Interviewer: The target is a Clostridia hydrocarbon binding protein containing a V4R domain: MSNTNSIKLQRNWKNMILISHGFFHCWRQTVEETIGQQEAKKLVQRFWELVGQGTAEAYLKKNRDPDSVEDVVQAFARASEVMGETVRVEKDGEAVLLVHDACPWIDSYRDYGSPGQCQLGCDRWFGAAVEGISPRLRVETTACQAAGDQTCARRFTFIS

The starting design is an 82-residue minibinder: MDEKVIKIEKKLRKKRKKYVKKAKKSKDKVEQIDILQRGFLEVFKEFSEELEDSVDDEELEIMKVFEKMMKKFVKEMKKLLY

Here is the predicted structure of the unmutated complex.
């Protein structure tokens, strides 16, 4: 238990987040330069679909409860926190909300020249992840920082 | 360089070359990009698994290997697509 060791771990964690954003945006920009912006949007969505599918696979490999909306959303909250987001999980009747109070993606999209474009990929990630976890899960985006809201928020429900 | 880190570097390089080679066989740019995206994600997956299995001293070295490998992947991708 060392303050120096804790400081190094926090710095490495932040650097890893920055590096991963840089590689994604380099990839995104290369795709845009190669095939144009309209077709690139489809491939960026496909990229995040693949990431979301991997998230669902990882969730199901663990000792989790995919029949609990709250258990699924708590796992998404943990994954978001690991990647540098500040999030909250709130109940809304039978639904569960994931609220993103701070998200490095809105900043990195701005910094890499595509401000306001983060929702397209993020929505595909959540959609693919819930589809991969349970056919009964649904997700709806109810607030978006890129559209001018104070937070991003997603509402998760089971259908009968 | 630690023997473990060298093994990880070789494994990641092999995955990168596999997907680049597979993408070269395609004549369709959209298919090439899809193959390379899958390669990106497979390299990320392998890196994540190795990082989870590592101790603190190894983590920085593994991150450096990953960054180097991803830079090479982007360079090879640009050569293929441009």
């Amino acid at each position: 238990m060392s303050n120096t060791n804790s400081i190094k771990l926090q710095r490495n964690w932040k650097n890893m987040i920055l590096i991963s954003h840089g590689f994604f945006h380099c990839w995104r920009q290369t795709v845009e330069e190669t095939i144009g912006q309209q077709e690139a949007k489809k491939l960026v969505q496909r990229f995040w679909e693949l990431v979301g599918q991997g998230t669902a696979e990882a969730y199901l490999k663990k000792n989790r409860d995919p029949d609990s909306v709250e258990d699924v959303v708590q796992a998404f909250a943990r994954a978001s926190e690991v990647m540098g987001e500040t999030v909250r999980v709130e109940k809304d009747g039978e639904a569960v909300l994931l609220v993103h109070d701070a998200c490095p993606w809105i900043d990195s999209y701005r910094d890499y020249g595509s401000p306001g474009q983060c929702q397209l990929g993020c929505d595909r990630w959540f959609g693919a992840a819930v589809e991969g976890i349970s056919p009964r899960l649904r997700v709806e985006t109810t607030a978006c920082q890129a559209a001018g809201d104070q937070t991003c928020a997603r509402r998760f429900t089971f259908i009968s | 360089m630690d023997e473990k880190v060298i093994k990880i570097e070789k494994k990641l390089r092999k995955k990168r070359k596999k997907y680049v080679k597979k993408a070269k066989k395609s004549k369709d740019k959209v298919e090439q990009i899809d193959i390379l995206q899958r390669g990106f994600l497979e390299v990320f997956k392998e890196f994540s698994e190795e990082l989870e299995d590592s101790v603190d001293d190894e983590e920085l070295e593994i991150m450096k290997v990953f960054e180097k490998m991803m830079k090479k992947f982007v360079k090879e991708m640009k050569k293929l697509l441009y």

Where do they meet?

Designer: On a helical face of the target, where the binder's second and third helices cover Met16, Phe23, Trp27, Phe47 and their neighbors. All structures and binding outcomes here are predictions from modeling, not measurements.

Interviewer: Binder Arg38, in helix 2, rests on target Leu50 near the like-charged Arg46. Met63, in helix 3, touches target Met16. Does R38D/M63Q affect binding?

Designer: It seems to: predicted binding weakens. No reliable pose emerges, and neither mutation can be singled out.

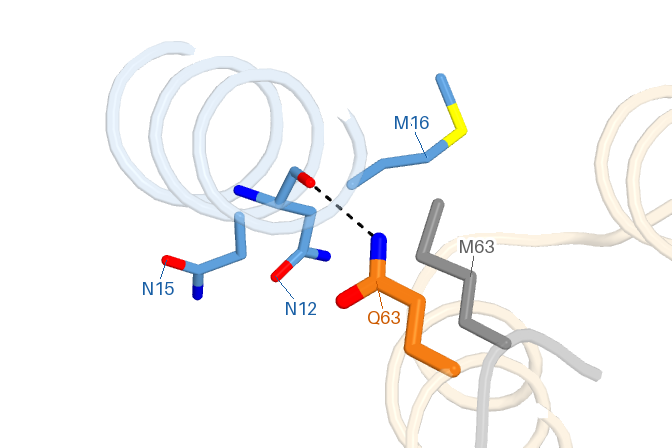
M63Q near target Asn12, Asn15 and Met16, with the old side chain gray, the new one orange and target residues blue. Here and below, any dashes link polar atoms that lie close in one sampled model; the text follows the consensus of the predictions, so the two can differ.

Interviewer: Suppose R38D comes with E67I, replacing a helix 3 glutamate that lies against target Phe23. Stronger or weaker?

Designer: Weaker, by prediction, again without a dependable pose. The shared R38D is a suspect, though aspartate might have been expected to suit target Arg46.

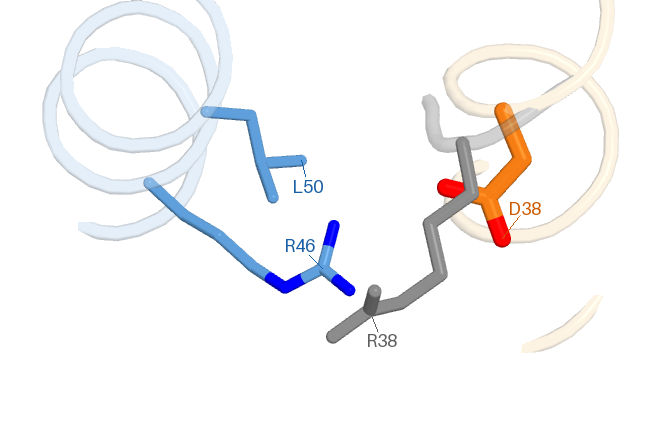
R38D with target Arg46 and Leu50.

Interviewer: Binder Gln37, in helix 2, hydrogen-bonds to target Trp27 and lies against it and Phe47. Does Q37E compromise binding?

Designer: Yes, in the model. The pose is uncertain, but burying a charge among aromatic rings is probably costly.

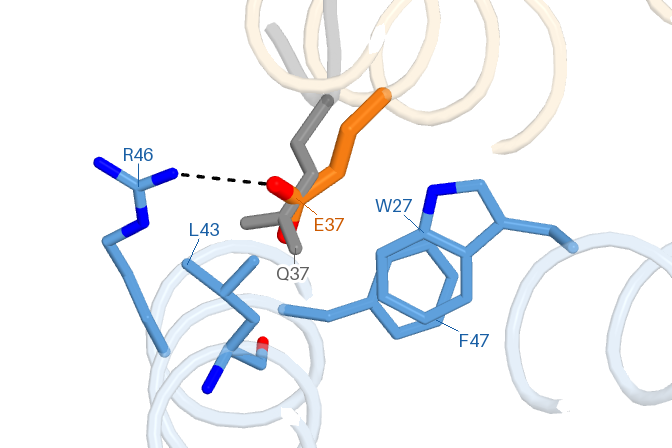
Q37E with target Trp27, Leu43, Arg46 and Phe47.

Interviewer: Binder Ile33, in helix 2, touches target Trp27, Val31, Ile35 and Leu43, while Glu67 meets Phe23. How does I33V/E67M rank against the start?

Designer: The variant is predicted to be stronger and becomes the best design so far. Val33 keeps those contacts except Ile35, which binder Lys29 picks up. Binder Val30 reaches target Leu43, and Met67 meets Ile19. A smaller residue may seat helix 2 better, and methionine may suit its greasy surroundings, but the effects aren't separated.

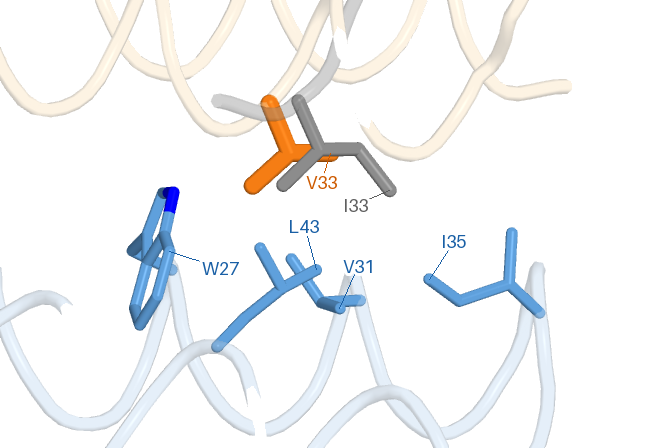
I33V with target Trp27, Val31, Ile35 and Leu43.

Interviewer: The binder's own Phe47, in helix 2, touches target Met16, and its terminal Tyr82 hydrogen-bonds to target Glu33. Does F47L/Y82T affect binding?

Designer: It doesn't appear to in the model, and the pair isn't kept. Neither replacement holds a lasting contact. Binder Phe40 gains target Phe23 as Lys71 loses it. The original contacts may be dispensable, or their loss offset.

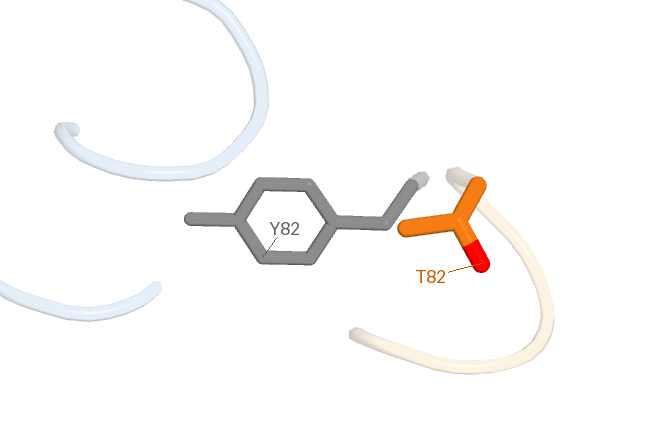
Y82T, with the earlier binder overlaid on the variant's pose.

Interviewer: Gln37, still against target Trp27 and Phe47, now hydrogen-bonds to the Leu43 backbone. Asp56, in binder helix 3, grazes target Leu9. Is Q37W/D56F stronger or weaker?

Designer: Much weaker, the prediction says, with no trustworthy pose. Tryptophan may be too bulky for glutamine's slot, though D56F could contribute.

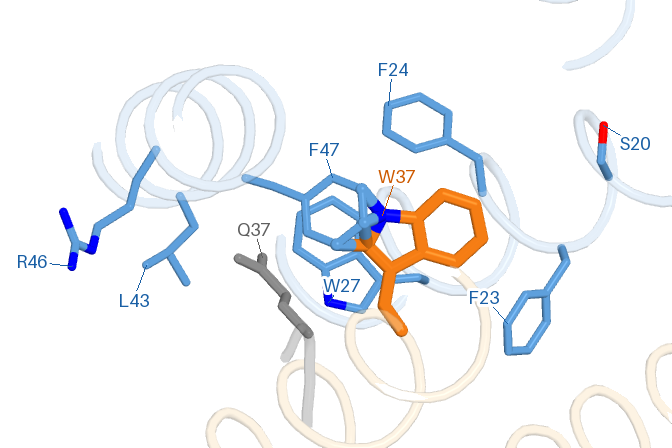
Q37W amid target residues including Phe23, Trp27, Leu43 and Phe47.

Interviewer: Arg38 still rests on target Leu50, and Glu59, in binder helix 3, brushes target Leu9. Does R38H/E59Q compromise binding?

Designer: Yes, predicted binding drops, and the pose is unresolved. Histidine may lack arginine's reach, but it isn't tested alone.

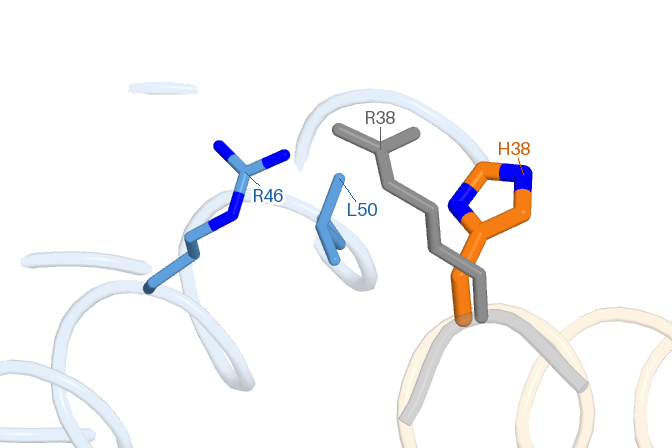
R38H with target Arg46 and Leu50.

Interviewer: Binder Met70, in helix 3, lies on target Phe23. Rank M70L against the best design so far.

Designer: The existing design is predicted to bind more strongly. Without a reliable pose, I can only suggest that flexible methionine fits the ring better than branched leucine.

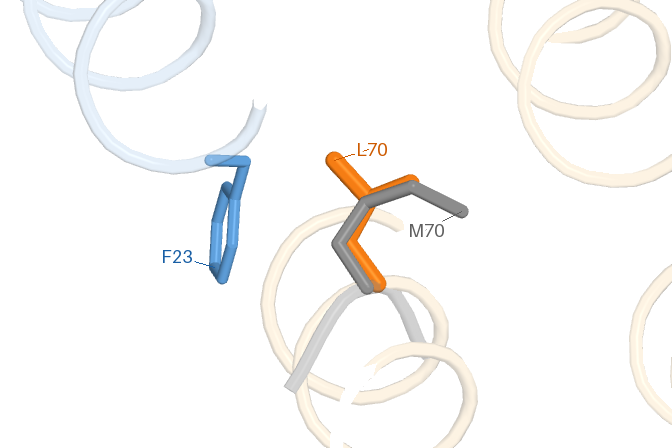
M70L with target Phe23.

Interviewer: Binder Val74, a turn further along, only skims target Phe23 and Cys26. Does V74L affect binding?

Designer: It seems to: predicted binding improves greatly, making this the best design so far. Leu74 nestles against target Phe23, Cys26 and Trp27, probably filling space valine left empty. Binder Phe40 gains Phe23, Met70 gains Ser20, and Val30 moves from Leu43 to Ile35. The gain comes despite binder Asp34 losing its salt bridge to Arg46, and Lys71 leaving Phe23.

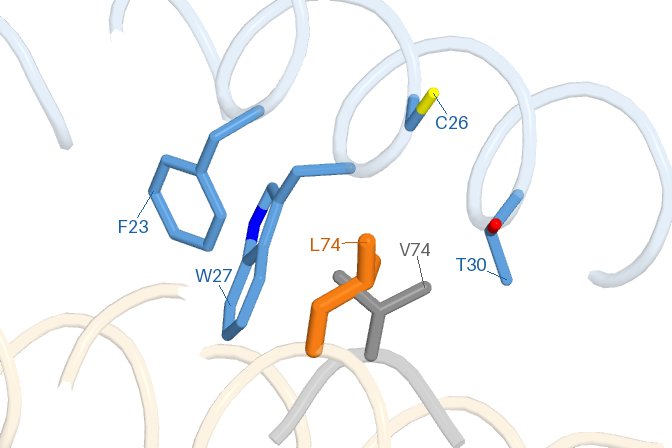
V74L with target Phe23, Cys26, Trp27 and Thr30.

Interviewer: Binder Met67 now touches target Met16 and Ile19, and Arg38 remains on Leu50. Would R38D/M67I be stronger or weaker?

Designer: Far weaker, as computed. The binder adopts a different pose in which neither new residue holds a contact, so blame is hard to assign.

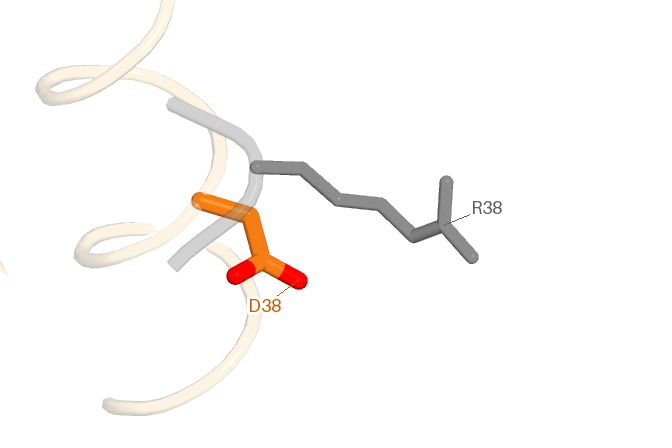
R38D, with the earlier binder overlaid on the variant's pose.

Interviewer: Binder Val33 touches target Trp27, Val31 and Leu43. Does V33I/M67I, with the same swap beside Met16 and Ile19, compromise binding?

Designer: Yes, severely, in the prediction. Ile67 keeps both partners, but Ile33 trades Trp27 for Ile35. Binder Leu74 also loses Trp27, Lys29 loses Ile35 and Met70 loses Ser20. The extra bulk at 33 may wedge the binder away from Trp27.

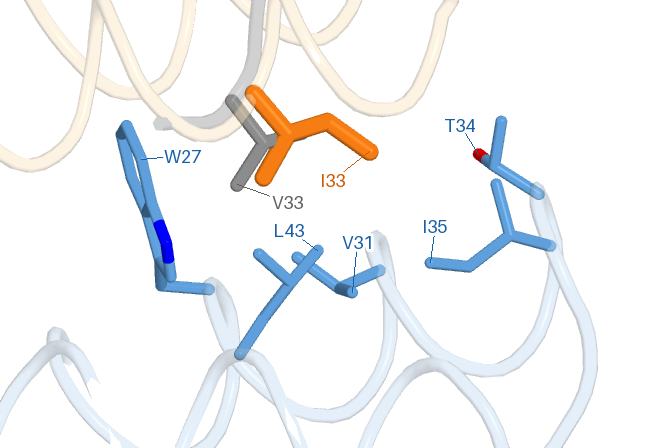
V33I with target Trp27, Val31, Thr34, Ile35 and Leu43.

Interviewer: Gln37 now hydrogen-bonds to both target Trp27 and the Leu43 backbone. How does Q37E rank in this setting?

Designer: The best design so far is predicted to bind far more strongly. The pose shifts, Glu37 has no stable partner, and Val33 loses target Trp27 and Leu43. Charged glutamate cannot donate a hydrogen bond to a backbone carbonyl as glutamine can, which may add to the cost of burying it.

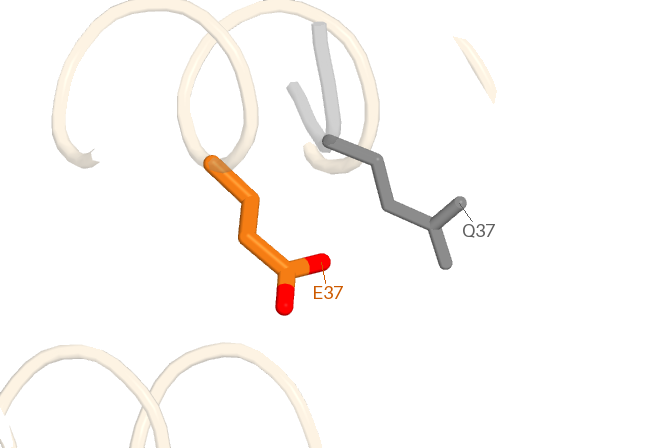
Q37E, with the earlier binder overlaid on the variant's pose.

Interviewer: Binder Asp34, in helix 2, is just within reach of target Leu43 and Arg46. Does D34L/Q37E, also replacing that hydrogen-bonding glutamine, affect binding?

Designer: It seems to: predicted binding weakens sharply, with no credible pose. Q37E alone could account for that, so we learn little about Leu34.

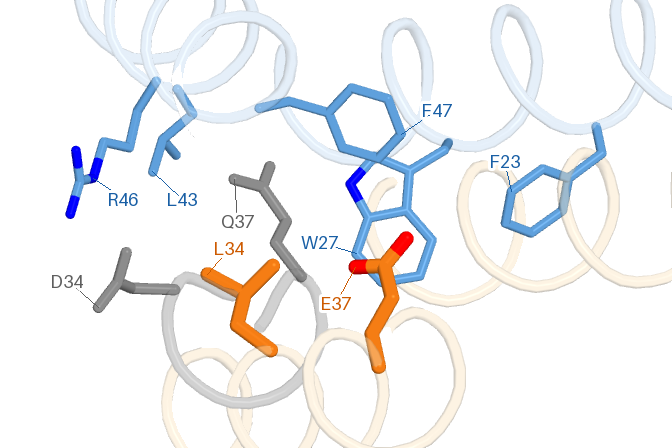
D34L/Q37E overlaid on the earlier design's pose, with target Phe23, Trp27, Leu43, Arg46 and Phe47.

Interviewer: What about R38D alone, replacing the arginine on target Leu50 beside Arg46? Stronger or weaker?

Designer: Predicted to be much weaker. Asp38 finds no lasting partner and the binder shifts. Its Phe40 gains target Trp27, but Val33 loses Trp27 and Leu43, and Lys29 loses Ile35. Arginine's long reach over Leu50 apparently matters more than the nearby like charge.

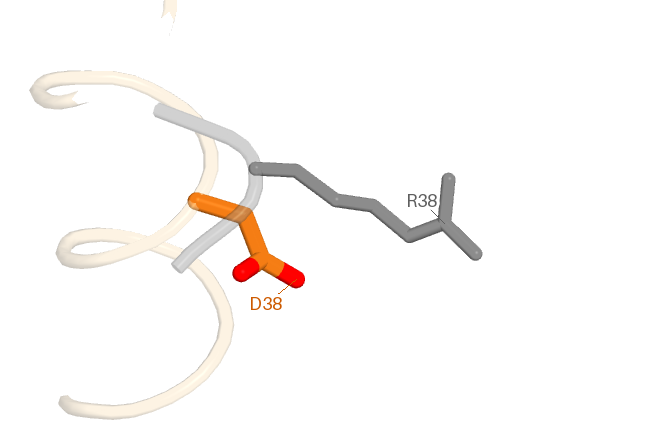
R38D, with the earlier binder overlaid on the variant's pose.

Interviewer: Binder Met63 now touches target Leu9, Trp13 and Met16, and Met67 touches Met16 and Ile19. Does M63Q/M67I compromise binding?

Designer: It doesn't; predicted binding strengthens, and this becomes the best design so far. Gln63 retains only Met16, while Ile67 keeps both partners, so the contacts don't explain the gain. It does suggest that the earlier losses involving these mutations owed more to R38D or V33I.

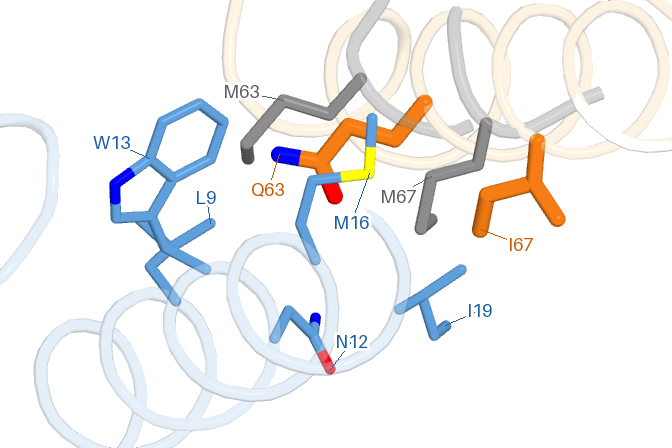
M63Q/M67I with target Leu9, Asn12, Trp13, Met16 and Ile19.

Interviewer: Gln37 still has both hydrogen bonds, and Arg38 still covers target Leu50. Rank Q37V/R38K against the best design so far.

Designer: The existing design is far stronger in the prediction. Val37 touches target Phe23, Trp27 and Phe47, but its side chain cannot hydrogen-bond, and Lys38 makes no persistent contact. Helix 2 slides toward target Thr30 and Thr34, with Val33 leaving Val31 and Leu43. Hydrophobic contact and a retained positive charge seem insufficient to hold it in place.

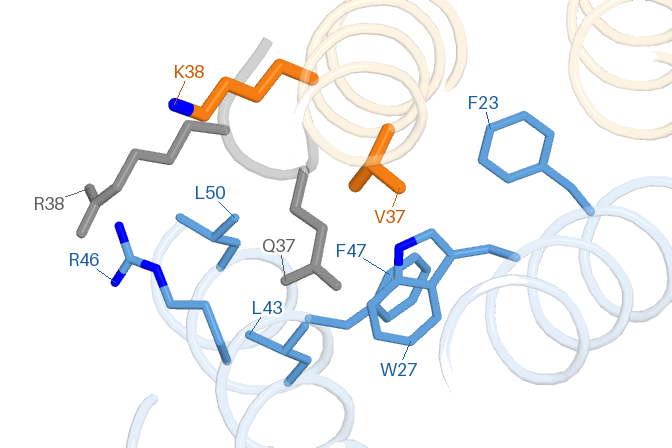
Q37V/R38K with target Phe23, Trp27, Leu43, Arg46, Phe47 and Leu50.

Interviewer: Which design comes out best overall?

Designer: The one carrying I33V/M63Q/E67I/V74L, with a confidently modeled interface and far better predicted binding than the start: MDEKVIKIEKKLRKKRKKYVKKAKKSKDKVEQVDILQRGFLEVFKEFSEELEDSVDDEELEIQKVFIKMMKKFLKEMKKLLY

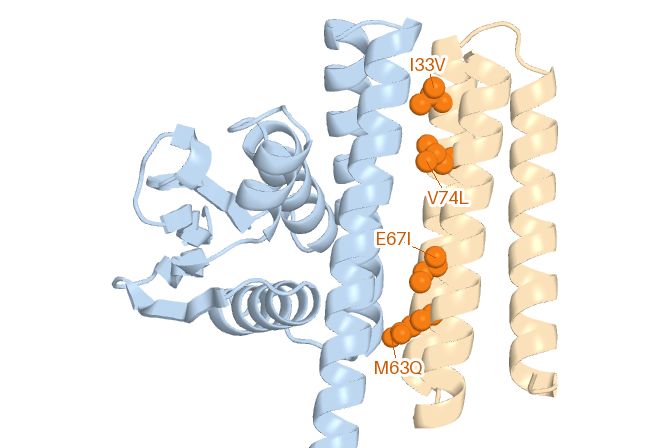
The final complex, with the target pale blue, the binder pale orange and side chains that differ from the start as orange spheres.

Interviewer: So what does this target want from a binder?

Designer: The predictions favor closely fitted hydrophobic side chains around target Phe23, Trp27 and Phe47. The clearest gain is leucine at binder position 74, supported by Met70 and a compact Val33, with Phe40, Leu41 and Met77 covering more of that surface. Gln63 and Ile67 are favored as a pair by target Met16 and Ile19.

They also favor keeping binder Gln37, a neutral hydrogen-bonding anchor, and Arg38, which reaches target Leu50. Avoid glutamate at 37, leucine at 70 and aspartate at 38, however inviting target Arg46 looks. Other replacements at 37 and 38, and a return to isoleucine at 33, also look unfavorable, though that evidence comes only from paired mutations.